The target is POX18, an oleate-induced peroxisomal protein from the yeast Candida maltosa. The site considered here spans helix, strand and loop, and mixes hydrophobic side chains with lysines.

Target sequence: SVEVDGFNASPLFKELHEGLADKSKAEEAVKAVNAVIVITLKNKEGKEQSWVLDLKKAGTLAKVDGAAPKGDVQLILKDVDFVKLANNKVNGQKLFMNGKLKVKGNMMKATAIESVFKKLDPRPKL

The binder is an antibody Fv, with residues numbered sequentially along each chain.

Starting design: VH: QVQLVQSGAEVKKPGASVKVSCKAFGYTSTADYVHWVRQAPGQGLEWVGWILTEFGITNYAQKFQGRVTMTRDTSISTAYMELSRLRSDDTAVYYCARYHDGYYGRYIWGQGTMVTVSS VL: DIQMTQSPSSVSASVGDRVTIACRASESIDNDLNWYQQRPGKAPQLLIYAADTLESGVPSRFSGSGSGTDFTLTINSLQPEDFATYYCQQVYDVPTTFGGGTKLEIK

All structures and binding outcomes here come from computed predictions, and none is measured. Each design is compared with the best so far, called the working design.

## Design 1: heavy-chain L52Y

Heavy-chain L52 lies in CDR-H2, and its contacts are unknown because the starting design cannot be placed reliably on the target. Against that start, the L52Y variant is predicted to bind far tighter and becomes the working design. The tyrosine rests against target F96 and K102 and hydrogen-bonds to the backbone of target V103, a combination that probably anchors the loop.

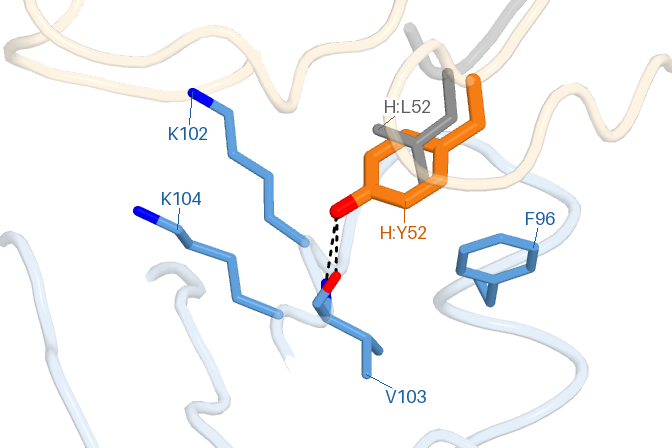
Heavy-chain L52Y beside target F96, K102, V103 and K104, with the old side chain gray, the new one orange and target residues blue. Here and below, any dashes link polar atoms that lie close in one sampled model; the description keeps to bonds found in a majority of the models.

## Design 2: heavy-chain Y33F

In CDR-H1, heavy-chain Y33 lies against target F96, G99 and L101 and hydrogen-bonds to the backbones of F96 and L101. The Y33F variant, set against the working design, is modelled as an equivalent binder and is not kept. Phenylalanine loses the hydrogen bonds but retains the packing and also touches target K102, so the hydroxyl appears dispensable.

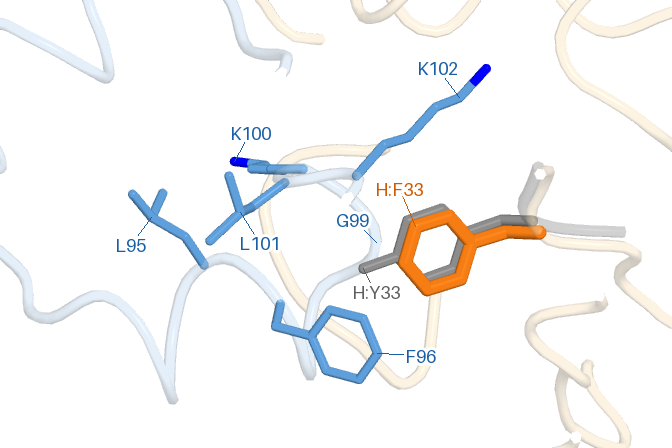
Heavy-chain Y33F with target F96, G99, L101 and K102.

## Design 3: heavy-chain Y33F+F55M

This design pairs Y33F with a substitution at heavy-chain F55, a CDR-H2 residue that covers target V103 and M107. The variant is expected to show weaker binding than the working design and is dropped. Heavy-chain F33 packs as before, and the methionine still reaches target V103 and M107. Since Y33F alone is neutral, F55M is the likely cost, perhaps because a flexible chain fits this hydrophobic patch less well than a ring.

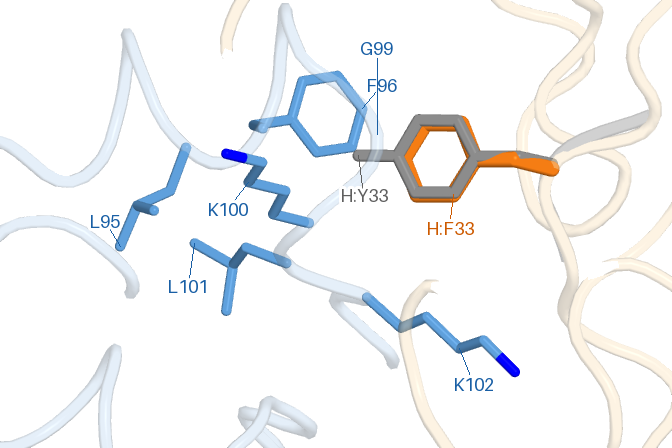
The heavy-chain Y33F substitution of this pair, near target F96, G99, L101 and K102.

## Design 4: heavy-chain Y33L

Leucine replaces the heavy-chain tyrosine that meets target F96, G99 and L101. In the prediction, Y33L renders the antibody far less potent at binding, and the working design stands. No reliable pose emerges, so contacts cannot explain the loss, but the contrast with phenylalanine suggests that hydrophobicity without a ring is insufficient.

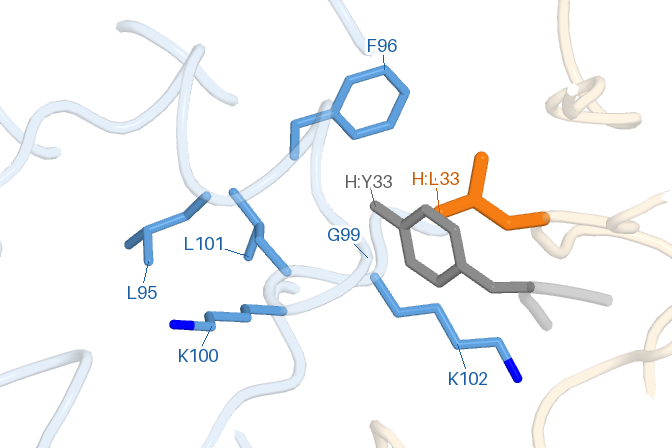
Heavy-chain Y33L shown with target F96, G99 and L101.

## Design 5: heavy-chain W50Y

Heavy-chain W50, in CDR-H2, contacts target F96 and M97 and hydrogen-bonds to the M97 backbone. The W50Y variant and the working design are predicted to bind about the same, so tryptophan stays. Tyrosine gives up target F96 but keeps both interactions with M97, which suggests that the larger ring is unnecessary.

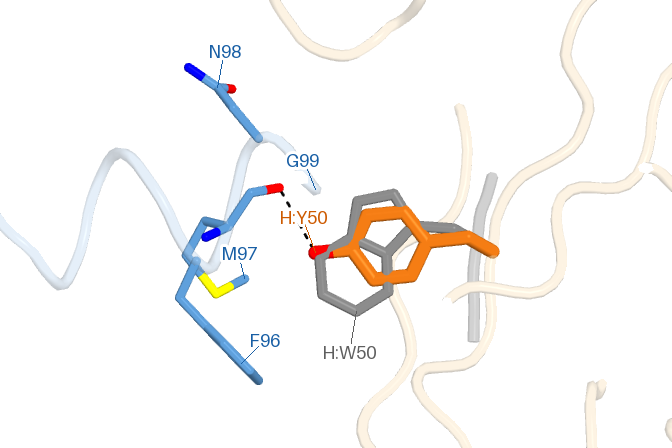
Heavy-chain W50Y next to target F96, M97, N98 and G99.

## Design 6: heavy-chain G102A

Heavy-chain G102, in CDR-H3, only grazes target K42. Compared with the working design, G102A gives an equivalent binder in the model and is not adopted. Alanine brushes target K42, E48, I76 and K102, probably too lightly for its methyl group to matter.

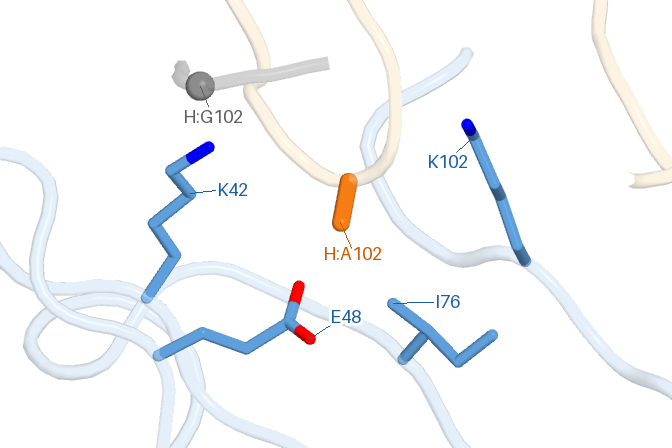
Heavy-chain G102A near target K42, E48, I76 and K102, with the old binder laid onto the new pose.

## Design 7: heavy-chain S29F+Y33F

Both substitutions fall in CDR-H1, where heavy-chain S29 skims target K104 and heavy-chain Y33 meets target F96, G99 and L101. Binding is expected to be on par with the working design, which is retained. Heavy-chain F29 finds no lasting partner, while F33 stays against target F96 and G99. The added ring apparently contributes little to the interface.

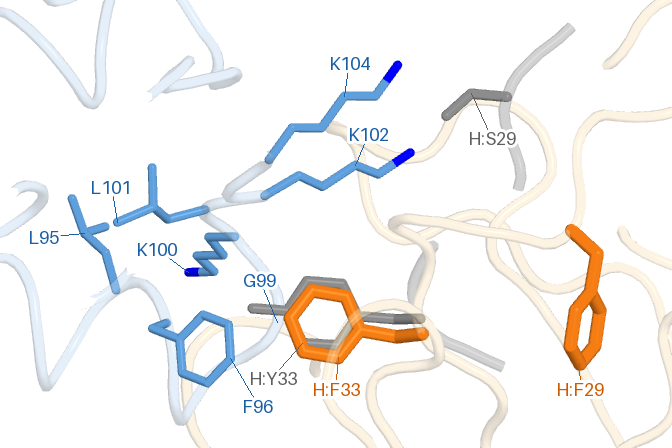
Heavy-chain S29F+Y33F with target F96, G99, L101 and K104.

## Design 8: heavy-chain Y33T

A small, branched, polar residue replaces the heavy-chain ring that lies on target F96, G99 and L101. Y33T makes predicted binding far weaker and is discarded. Threonine hardly reaches target G99, and heavy-chain W50 loses its contact with target F96. As with leucine, the missing aromatic surface is the likely cause.

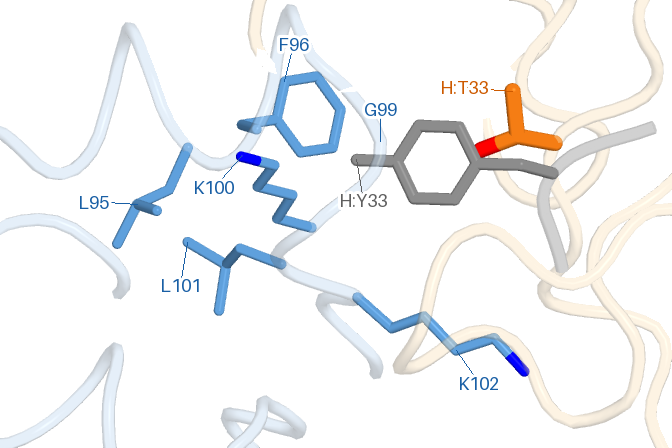
Heavy-chain Y33T beside target F96, G99 and L101.

## Design 9: light-chain D32W

Light-chain D32, in CDR-L1, forms salt bridges with target K78 and K100. The D32W variant is computed to bind more weakly than the working design, so aspartate stays. Tryptophan lies against the same lysines, but that packing presumably cannot repay the lost charge pairing.

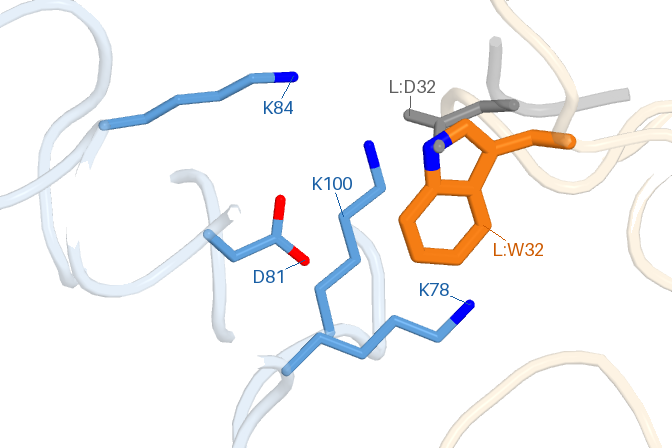
Light-chain D32W among target K78, D81, K84 and K100.

## Design 10: light-chain N31D+D93E

Light-chain N31, in CDR-L1, lightly touches target K44. Light-chain D93, in CDR-L3, forms a salt bridge with target K94 and a hydrogen bond with target N98. Set against the working design, N31D+D93E is a stronger predicted binder, and both substitutions are carried forward.

Light-chain D31 now makes a salt bridge with target K44, whereas light-chain E93 loses the old bonds and only grazes target N98. The new charge pair is a plausible source of the gain, but neither substitution is tested alone.

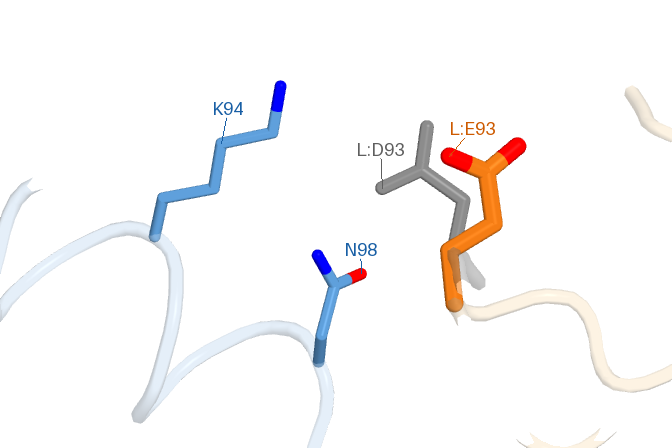
The light-chain D93E substitution of this pair, with target K94 and N98.

## Design 11: heavy-chain Y103R

Heavy-chain Y103, in CDR-H3, leans on target K42 and G46. The Y103R variant is expected to match the working design and is not kept. Arginine makes no stable target contact, but new backbone hydrogen bonds from the light chain to target K44 and K100 may compensate.

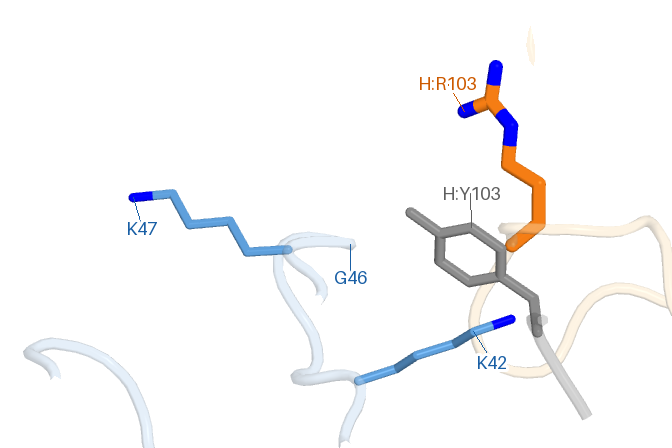
Heavy-chain Y103R near target K42, G46 and K47.

## Design 12: heavy-chain W50L + light-chain V91Q

Heavy-chain W50 engages target F96 and M97, while light-chain V91, in CDR-L3, just reaches target K100. Together the substitutions leave predicted binding about unchanged, and neither is adopted. Leucine only brushes target M97, N98 and G99, and light-chain Q91 makes a backbone hydrogen bond to target K100. Either the tryptophan contributes little, or a loss and a gain cancel.

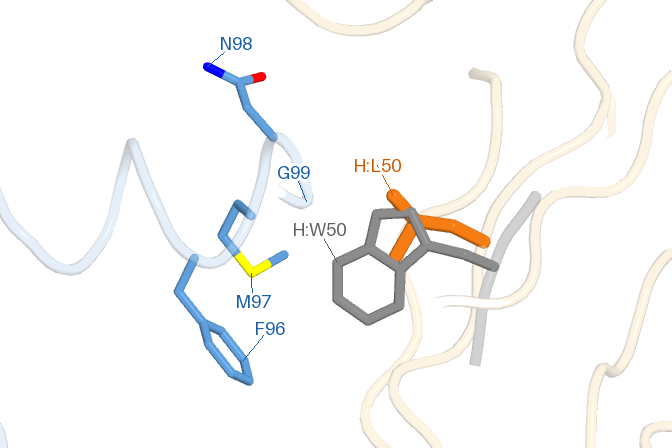
The heavy-chain W50L substitution of this pair, with target F96, M97, N98 and G99.

## Design 13: heavy-chain Y33F+Y52F

This pair removes the hydroxyls of heavy-chain Y33, which bonds to the target backbone at F96 and L101, and heavy-chain Y52, which does so at V103. The variant is predicted to bind slightly more weakly than the working design and is set aside. Both rings still pack against the target, without those hydrogen bonds. Given the earlier tolerance of Y33F, the bond to target V103 may be the modest loss.

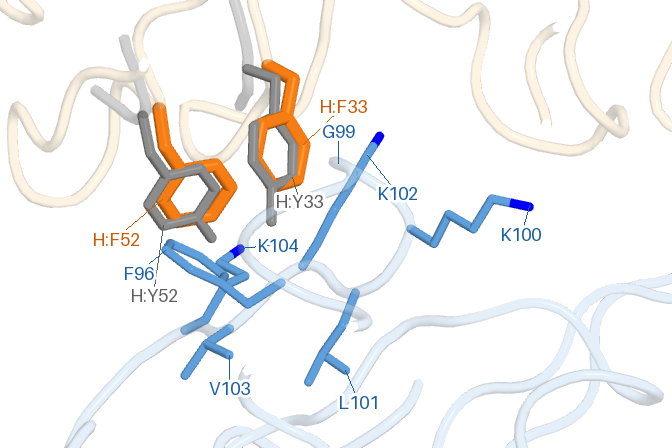
Heavy-chain Y33F+Y52F with target F96, L101, K102 and V103.

## Design 14: heavy-chain A31E+W50F

Heavy-chain A31, in CDR-H1, sits against target K104, and heavy-chain W50 against target F96 and M97. The variant is modelled as equivalent to the working design, which stays. Glutamate adds a salt bridge to target K104, while phenylalanine keeps only the packing on target M97. The changes may offset each other, or both may be minor.

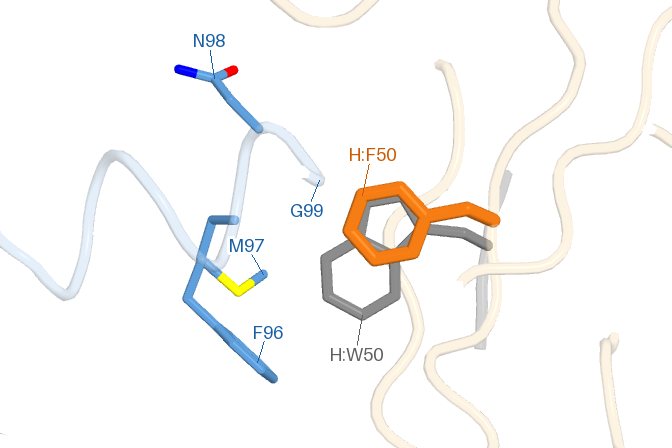
The heavy-chain W50F substitution of this pair, beside target F96 and M97.

## Design 15: heavy-chain N59V

Heavy-chain N59, in CDR-H2, touches target M97 and hydrogen-bonds to its backbone. N59V is expected to bind on par with the working design and is not taken up. Valine preserves the packing alone, suggesting that the hydrogen bond adds little.

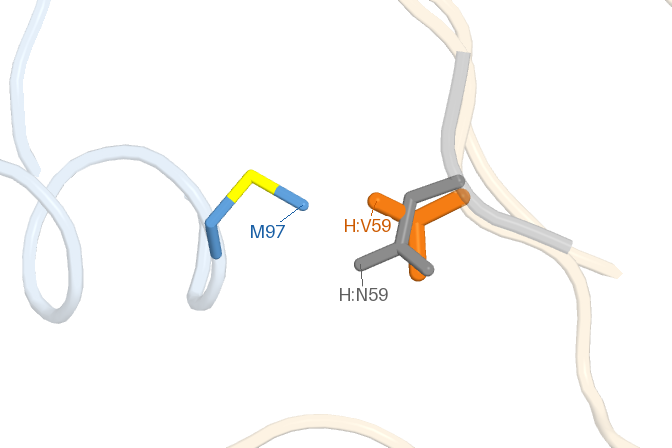
Heavy-chain N59V next to target M97.

## Design 16: heavy-chain Y33F

Y33F returns with the light-chain substitutions in place, where the tyrosine contacts target F96, G99, L101 and K102. It makes the antibody neither more nor less potent in predicted binding, so tyrosine remains. Phenylalanine keeps all that packing, and the neutral result points to heavy-chain Y52F as the small cost in design 13.

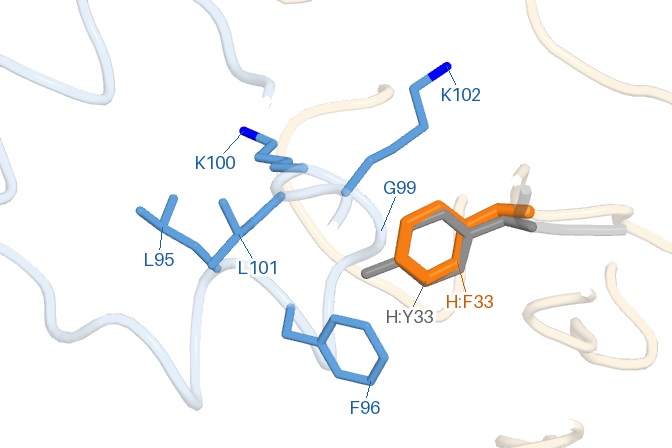
Heavy-chain Y33F among target F96, G99, L101 and K102.

## Design 17: heavy-chain Y104P

Heavy-chain Y104, in CDR-H3, rests on target K78. The Y104P variant is predicted to bind slightly tighter than the working design and replaces it. Proline contacts target K78 and K100, heavy-chain Y103 gains packing against target K44 and K78, and heavy-chain D101 adds a backbone hydrogen bond to target K42. Proline restricts the backbone, so it may hold the loop in a shape that suits these lysines.

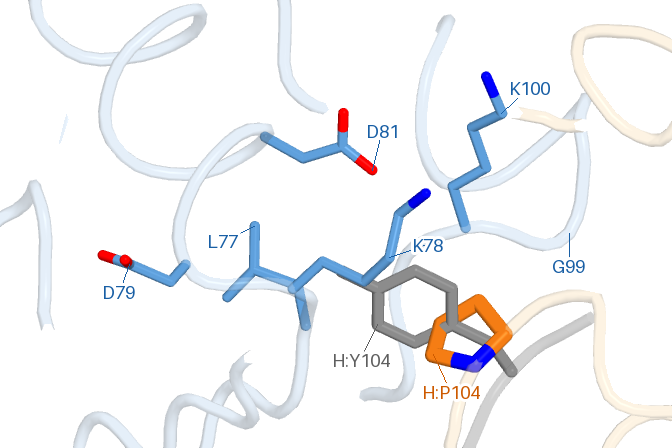
Heavy-chain Y104P with target K78, D79, G99 and K100.

## The best design and what the target favors

The best design carries heavy-chain L52Y+Y104P and light-chain N31D+D93E, and its predicted binding is far stronger than that of the start.

Final design: VH: QVQLVQSGAEVKKPGASVKVSCKAFGYTSTADYVHWVRQAPGQGLEWVGWIYTEFGITNYAQKFQGRVTMTRDTSISTAYMELSRLRSDDTAVYYCARYHDGYPGRYIWGQGTMVTVSS VL: DIQMTQSPSSVSASVGDRVTIACRASESIDDDLNWYQQRPGKAPQLLIYAADTLESGVPSRFSGSGSGTDFTLTINSLQPEDFATYYCQQVYEVPTTFGGGTKLEIK

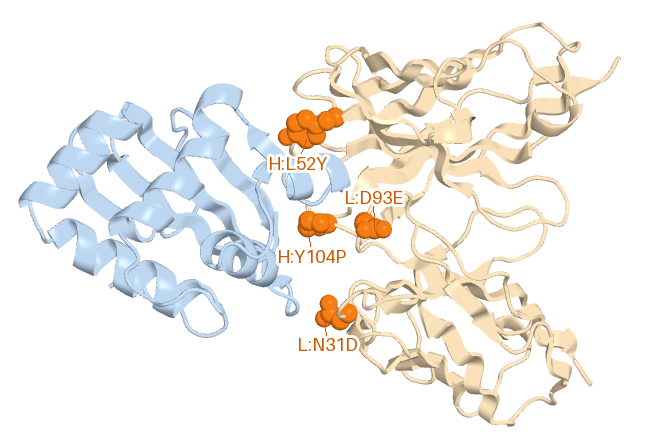
The whole final complex, with the target pale blue, the binder pale orange and side chains that differ from the start as orange spheres.

The predictions favor aromatic rings against the target stretch from F96 to M107. Heavy-chain position 33 takes tyrosine or phenylalanine, and position 52 does best with tyrosine, whose hydroxyl can reach the backbone of target V103. Heavy-chain position 55 appears to prefer phenylalanine to methionine.

Beside this core, the predictions favor acidic residues facing the target's lysines. Light-chain D32 pairs with target K78 and K100, and light-chain D31, tested only together with E93, pairs with target K44. Proline at heavy-chain position 104 adds a slight predicted benefit, while heavy-chain positions 29, 31, 50, 59, 102 and 103 and light-chain position 91 tolerate the substitutions tried without improving. The changes to avoid are trading the charge of light-chain D32 for bulk and, above all, losing the ring at heavy-chain position 33 or 52.